# Fitting a nanobody to an HPt domain

How do you cover a greasy patch of protein while satisfying the charges around it? That is the problem posed by this HPt domain-containing protein from unclassified Bacteroidota. Its largely helical site offers phenylalanine, leucine and methionine side chains alongside both acidic and basic residues. All structures and binding outcomes here come from computation, and none has been measured.

Target sequence: MSTQEPKPYNLKKLSGFLGDDPQQVVEMIGLFLETIPPELVLLKENAARGCFDEVATIAHRIKPSLDVFDLQQAMKVIRTLELFSKDGATQREVPALVEELTVTLQYALKIMADELRH

Starting nanobody: QVQLQESGGGLVQAGGSLRLSCTYSGQTVSIYMMGWFRQAPGKERETVATIFLFIDFTQYADAVKGRFTISRDNAKDTVYLEMNSLKPEDTAVYYCASLTTDDDEPAEINWGQGTQVTVSS

Modelled complex:
Amino acid sequence: MSTQEPKPYNLKKLSGFLGDDPQQVVEMIGLFLETIPPELVLLKENAARGCFDEVATIAHRIKPSLDVFDLQQAMKVIRTLELFSKDGATQREVPALVEELTVTLQYALKIMADELRH
Amino acid sequence: QVQLQESGGGLVQAGGSLRLSCTYSGQTVSIYMMGWFRQAPGKERETVATIFLFIDFTQYADAVKGRFTISRDNAKDTVYLEMNSLKPEDTAVYYCASLTTDDDEPAEINWGQGTQVTVSS
């Protein structure tokens, strides 16, 4: 059987820990949807100001949430973002990586929010 | 690597109370959530209570709501399970577990060795 385009996230790791209780998983999705957008705003602001140490700090801080929701595309981008923010030779690429991360996460957040209304 | 050590189990009469402790050590900056789980003989392990460490957000299984409280003492790297109004059906081995994430490794669950709680009639 061919698969539909895969979702940008999955809940296997979280459900395995929370015990397959749909309400507890829903609460953690809600918390994710509430907490990630402000972090993206901080990333954009610090990248625009050239505060690349702070970009790396923010990327490191939110990466665990992306891993737990198995957001693999966002994980690839954020790992590159953190690495490039720490190296002067690559810092000029940081604003573009922040935009890529923002687009990737906004898409995932929309899908997660739409499914939460179910 | 995260190491977890449970303590505080024992024998208690129905209606009694116990406090379980779980001390965590090692690479504790990678811990996303902590939780208490239990397994009674012949049954599958089940989630009892969890805590999201970033903001201490807690969740409970329906069977223990109002009787059990999960909490954390960050200064002591310890998570607690306060168990009140204990019932014989709470008898189980209780496990502490962590959901950890790492830059170079996928998120995983790390388990303690467990502590026995026995509630007599």

Numbering runs sequentially along each chain, with no antibody scheme. Residues are the binder's unless marked as the target's. Each design is compared with the parent sequence, the best so far, which changes only when a design beats it.

## p.Tyr32His + p.Gln59His + p.Pro106Tyr

The predicted verdict on this variant is a severely impaired binder, with no reliable pose. In the parent, CDR1 Tyr32 lies against target Met28, Pro64, Ser65 and Val68, while CDR2 Gln59 hydrogen-bonds to target Gln24 and Glu27. Histidine may replace neither well, though the change at CDR3 Pro106 could also contribute.

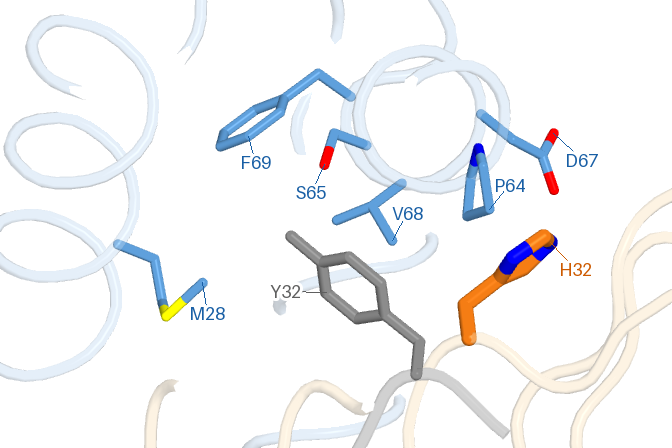
p.Tyr32His near target Met28, Pro64, Ser65 and Val68, with the old side chain gray, the new one orange and the target blue. Each close-up shows one of several predicted models, with close polar atoms joined by dashes; the text counts only contacts that most of the models share.

## p.Met34Ile + p.Gly35Tyr + p.Ile55Ser

This combination is likely a major setback, and the model cannot place it convincingly. CDR1 Met34 and Gly35 only graze target Phe17 in the parent, while CDR2 Ile55 rests against target Leu31. Crowding from tyrosine and lost nonpolar contact from serine are both plausible causes.

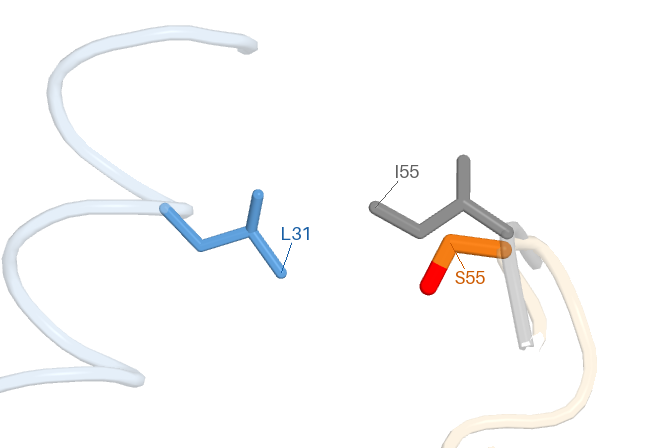
p.Ile55Ser beside target Leu31, overlaid on the parent's pose.

## p.Thr50Ser + p.Glu105Asp + p.Pro106Glu

These mutations likely make a looser binder than the parent. CDR2 Thr50 contacts target Phe17 and Leu18, whereas serine, one methyl group smaller, only brushes the leucine. Asp105 gains a backbone hydrogen bond to target Lys13, but Tyr60 loses one to target Gln24. Glu106 stays peripheral.

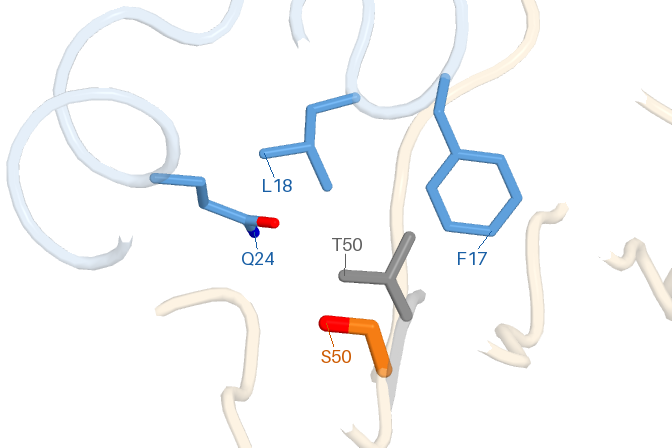
p.Thr50Ser with target Phe17, Leu18 and Gln24.

## p.Asp103Asn + p.Pro106Ile

Judged against the parent, this variant's predicted hold is far looser, and its pose is uncertain. Asparagine removes the charge behind CDR3 Asp103's salt bridge to target Lys63, which may outweigh any relief of repulsion from target Glu82. Replacing proline could also loosen the loop.

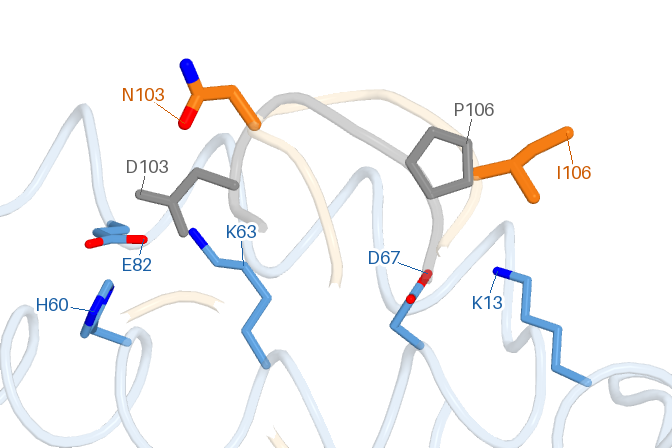
p.Asp103Asn + p.Pro106Ile near target Lys13, Lys63, Asp67 and Glu82.

## p.Ile55Val + p.Gln59Leu

Modeling suggests that these mutations cost affinity. Val55 still reaches target Leu31. Leu59 keeps contact with target Gln24 and Met28, but cannot make glutamine's hydrogen bonds to the target's Gln24 backbone and Glu27, a plausible source of the loss. Ala107 also loses its backbone bond to target Asp67.

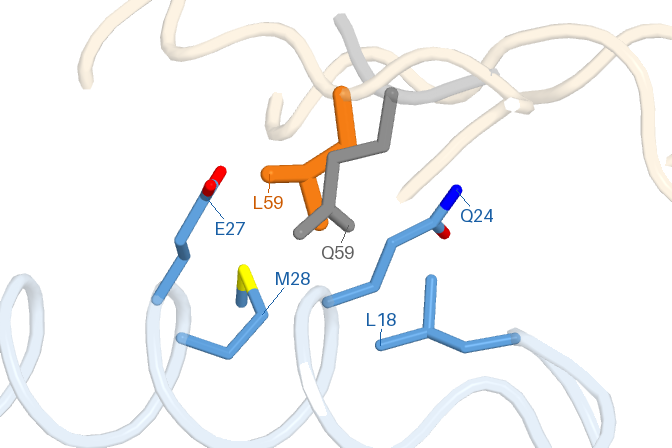
p.Gln59Leu with target Gln24, Glu27 and Met28.

## p.Phe54Gln + p.Ala107Val

This variant is predicted to bind more tightly and becomes the parent sequence. Neither residue at CDR2 position 54 steadily touches the target. CDR3 Val107 keeps alanine's contacts with target Lys13 and Asp67, but loses target Val68 and the backbone bond. Elsewhere, Tyr32 gains a hydrogen bond to target Ser65, and Phe52 leaves target Leu31. These mixed changes do not clearly explain the gain.

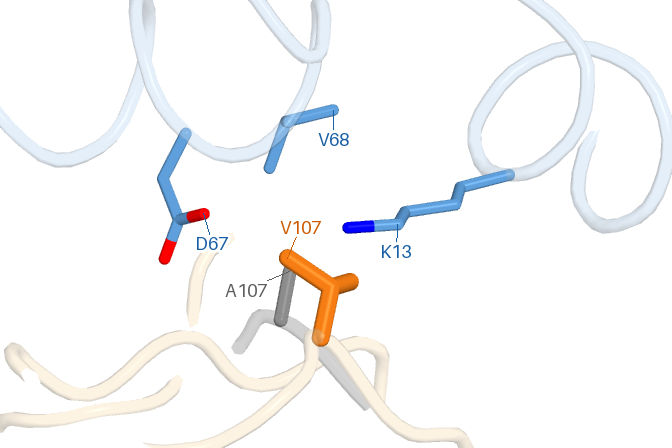
p.Ala107Val with target Lys13, Asp67 and Val68.

## p.Phe57Leu + p.Asp103Tyr + p.Val107Ile

The computed verdict is a badly impaired binder with no dependable pose. The parent's CDR2 Phe57 spans target Glu27, Met28 and Leu31, a surface leucine may cover less well. Tyr103 cannot form the salt bridge to target Lys63, and position 107 grows too, so the cause is unresolved.

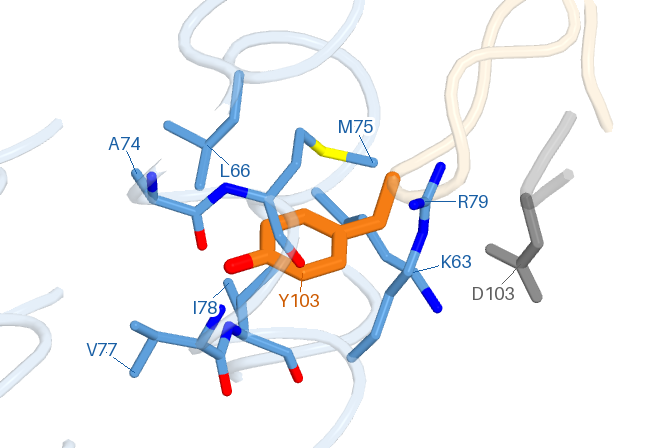
p.Asp103Tyr near target Lys63, Met75 and Arg79, overlaid on the parent's pose.

## p.Gly35Ser

On its own, p.Gly35Ser is likely a large setback, leaving no credible pose. Gly35 makes only slight contact with target Phe17, yet even a small side chain is poorly tolerated. Glycine may leave room for that ring or support the binder's local fold, and either would fit the earlier tyrosine result.

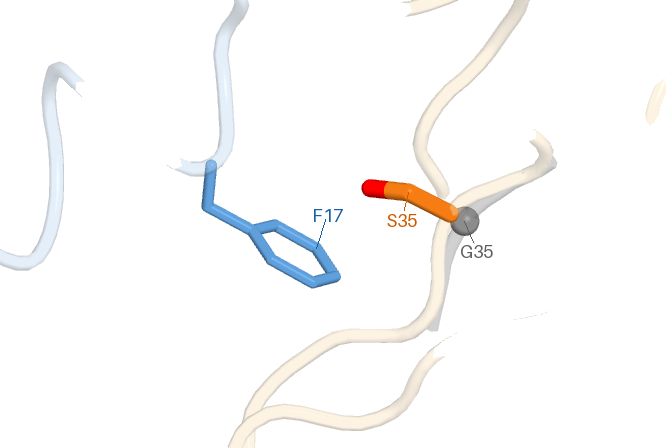
p.Gly35Ser beside target Phe17, overlaid on the parent's pose.

## p.Ala97Asn + p.Leu99Phe

This pair likely makes a much looser binder, whose position the model cannot settle. In the parent's CDR3, Ala97 skims target Phe17, and Leu99 presses against target Phe17 and Val68. Both replacements add bulk, and one adds polarity, which may disturb the fit around the ring.

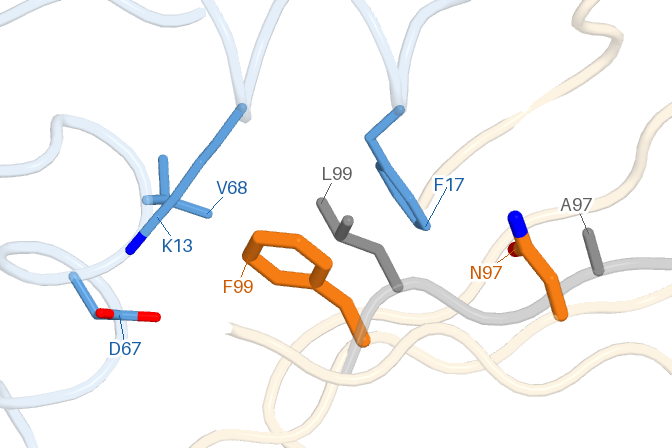
p.Leu99Phe + p.Ala97Asn near target Phe17 and Val68.

## p.Ile55Arg

With p.Ile55Arg, the predicted hold is firmer, and the mutation is carried forward. Arginine trades isoleucine's close contact with target Leu31 for light contact with target Leu31 and Thr35. Phe52 regains target Leu31, Thr50 hydrogen-bonds to target Gln24, and framework Thr47 switches its bonds from the backbone of target Phe17 and Gly19 to that of target Leu18. A long chain with a polar tip may suit this edge, though the benefit could be indirect.

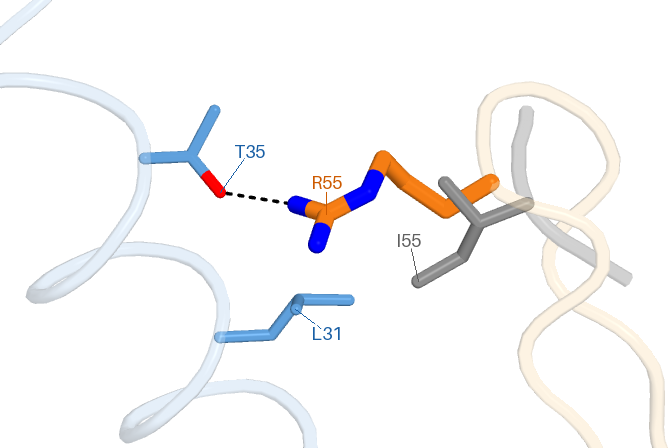
p.Ile55Arg with target Leu31 and Thr35.

## p.Phe57Ala + p.Ser98Asn + p.Asp103Ser

Modeling suggests that this variant loses a great deal of affinity. Ala57 keeps target Leu31 but gives up target Glu27 and Met28. Ser103 hydrogen-bonds to target His60 but loses the salt bridge to target Lys63, while Asn98 remains marginal. Tyr32 and Gln59 each lose a hydrogen bond, and a new salt bridge from Arg55 to target Glu34 apparently cannot compensate.

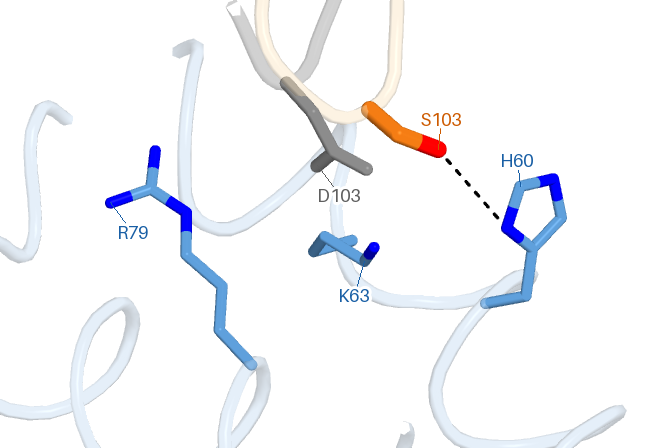
p.Asp103Ser with target His60, Lys63 and Arg79.

## p.Phe52Leu + p.Thr101Ser + p.Asp102Ser

This variant is expected to bind more tightly, so it becomes the parent sequence. CDR2 Leu52 touches target Met28 and Leu31 more lightly than phenylalanine does. CDR3 Ser101 keeps contact with target Pro64 and the hydrogen bond to target Asp67, now nestling against that aspartate too. Ser102 removes a negative charge near target Asp67, which may help. Thr47 recovers its original bonds, but no single mutation can take the credit.

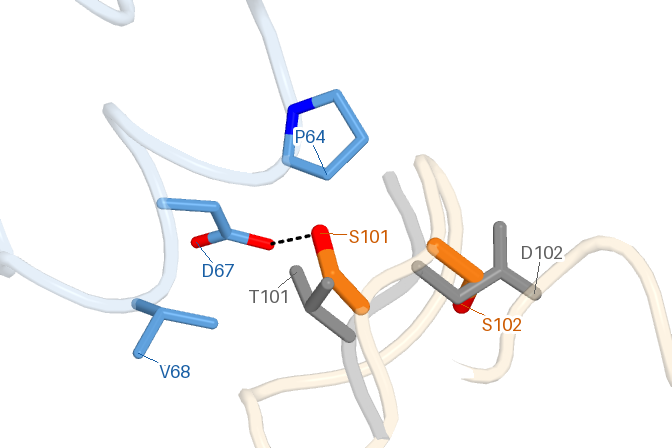
p.Thr101Ser + p.Asp102Ser with target Pro64, Asp67 and Val68.

## p.Ser101Thr + p.Val107Ala

The predicted verdict on these two reversions is a greatly impaired binder. Thr101 loses target Pro64 and the hydrogen bond to target Asp67. Ala107 keeps only side-on contact with target Lys13, losing valine's backbone bond to it and the contacts with target Asp67 and Val68. Both residues occur in earlier parents, so their effect probably depends on context.

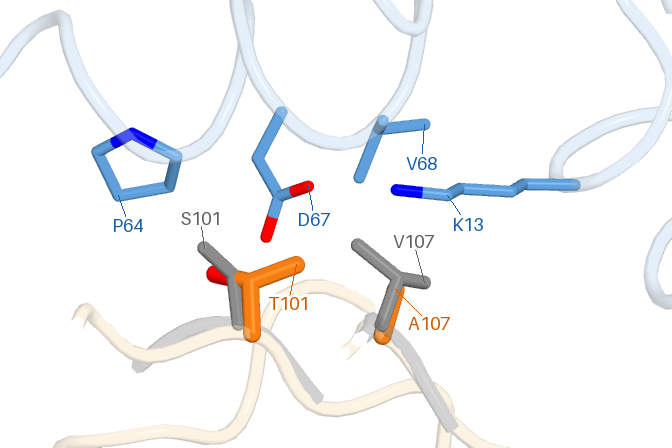
p.Val107Ala + p.Ser101Thr with target Lys13, Pro64, Asp67 and Val68.

## p.Ser101Met

The single mutation p.Ser101Met is likely a major setback. Methionine contacts target Lys63 as well as Pro64 and Asp67, but lacks the hydroxyl that bonds to the aspartate. Val107 also loses target Lys13, shifting its backbone bond to target Asp67. A small hydrogen-bond donor seems more useful here than extra nonpolar surface.

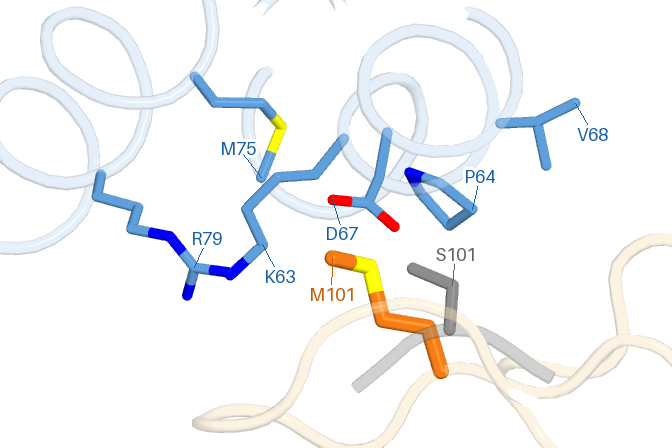
p.Ser101Met with target Lys63, Pro64 and Asp67.

## p.Tyr32Arg + p.Gly35Ser + p.Leu99Val

These mutations likely make a far looser binder, with no trustworthy pose. Arg32 puts a charge where tyrosine covers mostly nonpolar surface, and Val99 shortens a side chain that meets target Phe17. Since p.Gly35Ser is damaging alone in an earlier parent, this design says little about the other two.

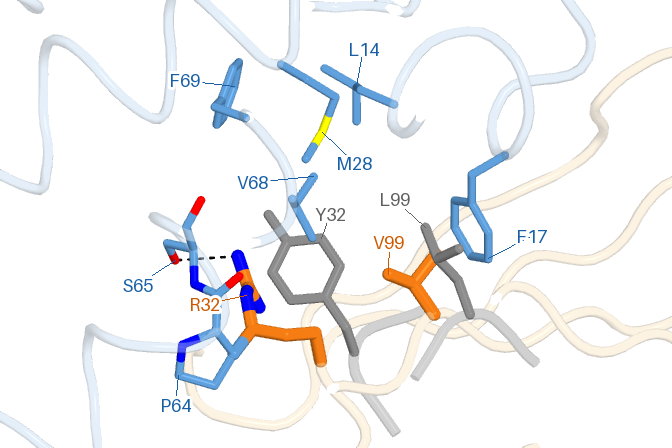
p.Tyr32Arg + p.Leu99Val near target Phe17, Met28, Pro64 and Val68.

## p.Arg55Leu

With p.Arg55Leu, the modeled hold is much looser. In this parent, Arg55 lies along target Leu31 and hydrogen-bonds to target Thr35. Leucine instead meets target Arg61, and Thr47 loses its contacts with target Phe17, Leu18 and Gly19. The binder appears to shift, suggesting that arginine helps set its orientation.

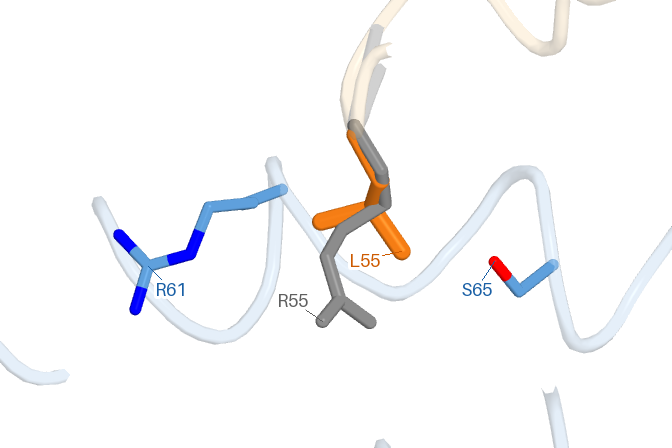
p.Arg55Leu near target Arg61 and Ser65, with the parent overlaid on the new pose.

## p.Val29Ser + p.Ser101Thr + p.Val107Ile

Modeling suggests that this combination lowers affinity. CDR1 position 29 has no steady target contact either way. Thr101 again loses target Pro64 and the hydrogen bond to target Asp67, while Ile107 loses target Val68 and the backbone bond to target Lys13. Thr50 and Gln54 gain hydrogen bonds as Thr47 loses its own. One extra carbon at each CDR3 position may unsettle the loop.

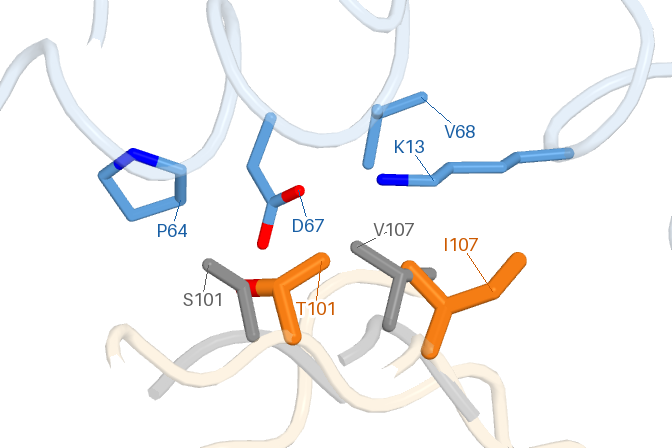
p.Val107Ile + p.Ser101Thr with target Lys13, Pro64, Asp67 and Val68.

## p.Ser98Leu

The p.Ser98Leu variant is predicted to bind far less tightly. Both side chains at this CDR3 position only graze target Phe17, so direct contact does not explain the result. Arg55 loses its bond to target Thr35, Thr47 its bond to target Gly19, and Phe57 its contact with target Met28. Leucine's bulk may alter the binder's shape.

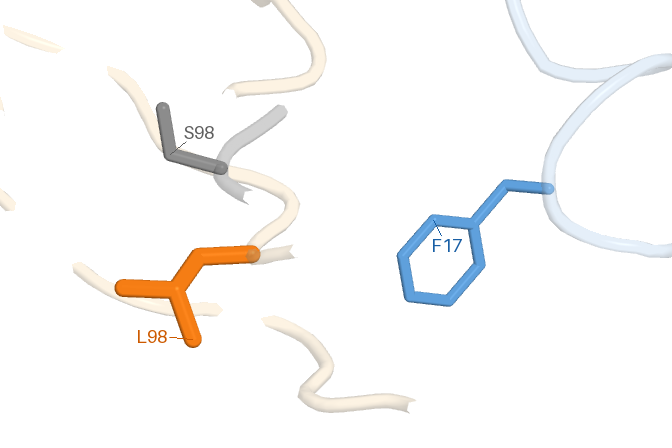
p.Ser98Leu beside target Phe17.

## p.Leu99Tyr + p.Ser101Arg

The computed verdict is a strongly impaired binder. Tyr99 reaches beyond target Phe17 to hydrogen-bond with the backbone of target Leu14 and Val68. Arg101 forms a salt bridge with target Asp67 but approaches the like charge of target Arg79. Meanwhile, Tyr32 leaves target Ser65 and Val68, and Arg55 loses its bond to target Thr35. The new contacts seem to come at the expense of the overall fit.

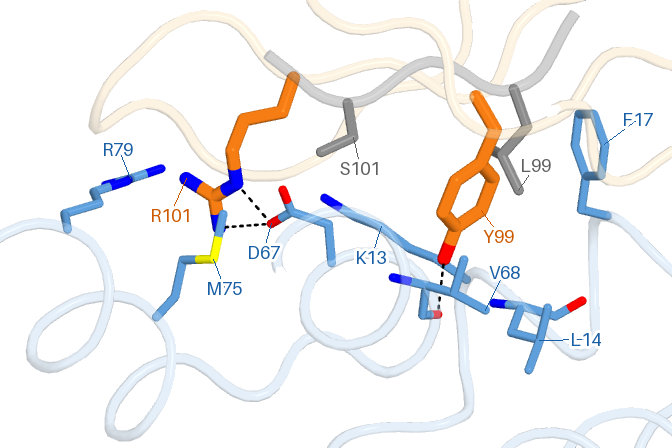
p.Leu99Tyr + p.Ser101Arg with target Leu14, Phe17, Asp67, Val68 and Arg79.

## What this target wants

The best design carries p.Phe52Leu + p.Phe54Gln + p.Ile55Arg + p.Thr101Ser + p.Asp102Ser + p.Ala107Val. It is predicted to bind far better than the starting nanobody, with a confidently modeled interface.

Final sequence: QVQLQESGGGLVQAGGSLRLSCTYSGQTVSIYMMGWFRQAPGKERETVATILLQRDFTQYADAVKGRFTISRDNAKDTVYLEMNSLKPEDTAVYYCASLTSSDDEPVEINWGQGTQVTVSS

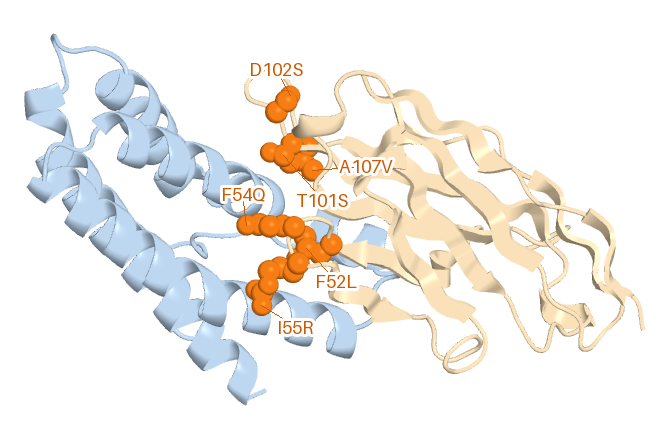
The final complex, with the target pale blue, the binder pale orange and the mutated side chains as orange spheres.

The predictions favor a snug, mostly nonpolar cradle for target Phe17, formed by Met33, Phe37, Thr50, Ala97, Leu99 and Ile109, with Thr47 bonding to the nearby target backbone. Aromatic Tyr32 and Phe57 cover target Met28 and its surroundings, and medium-sized Val107 meets target Lys13, Asp67 and Val68.

Around that core, they favor well-placed polar groups: long Arg55 for target Leu31 and Thr35, the Gln59 amide for target Gln24 and Glu27, the small Ser101 hydroxyl for target Asp67, and acidic Asp103 for target Lys63.

The clearest changes to avoid, each tested alone, are serine at 35, leucine at 55 or 98, and methionine at 101. Replacing Tyr32, Phe57, Gln59, Leu99 or Asp103 also looks unfavorable in the predictions, although those mutations appear only in combination with others.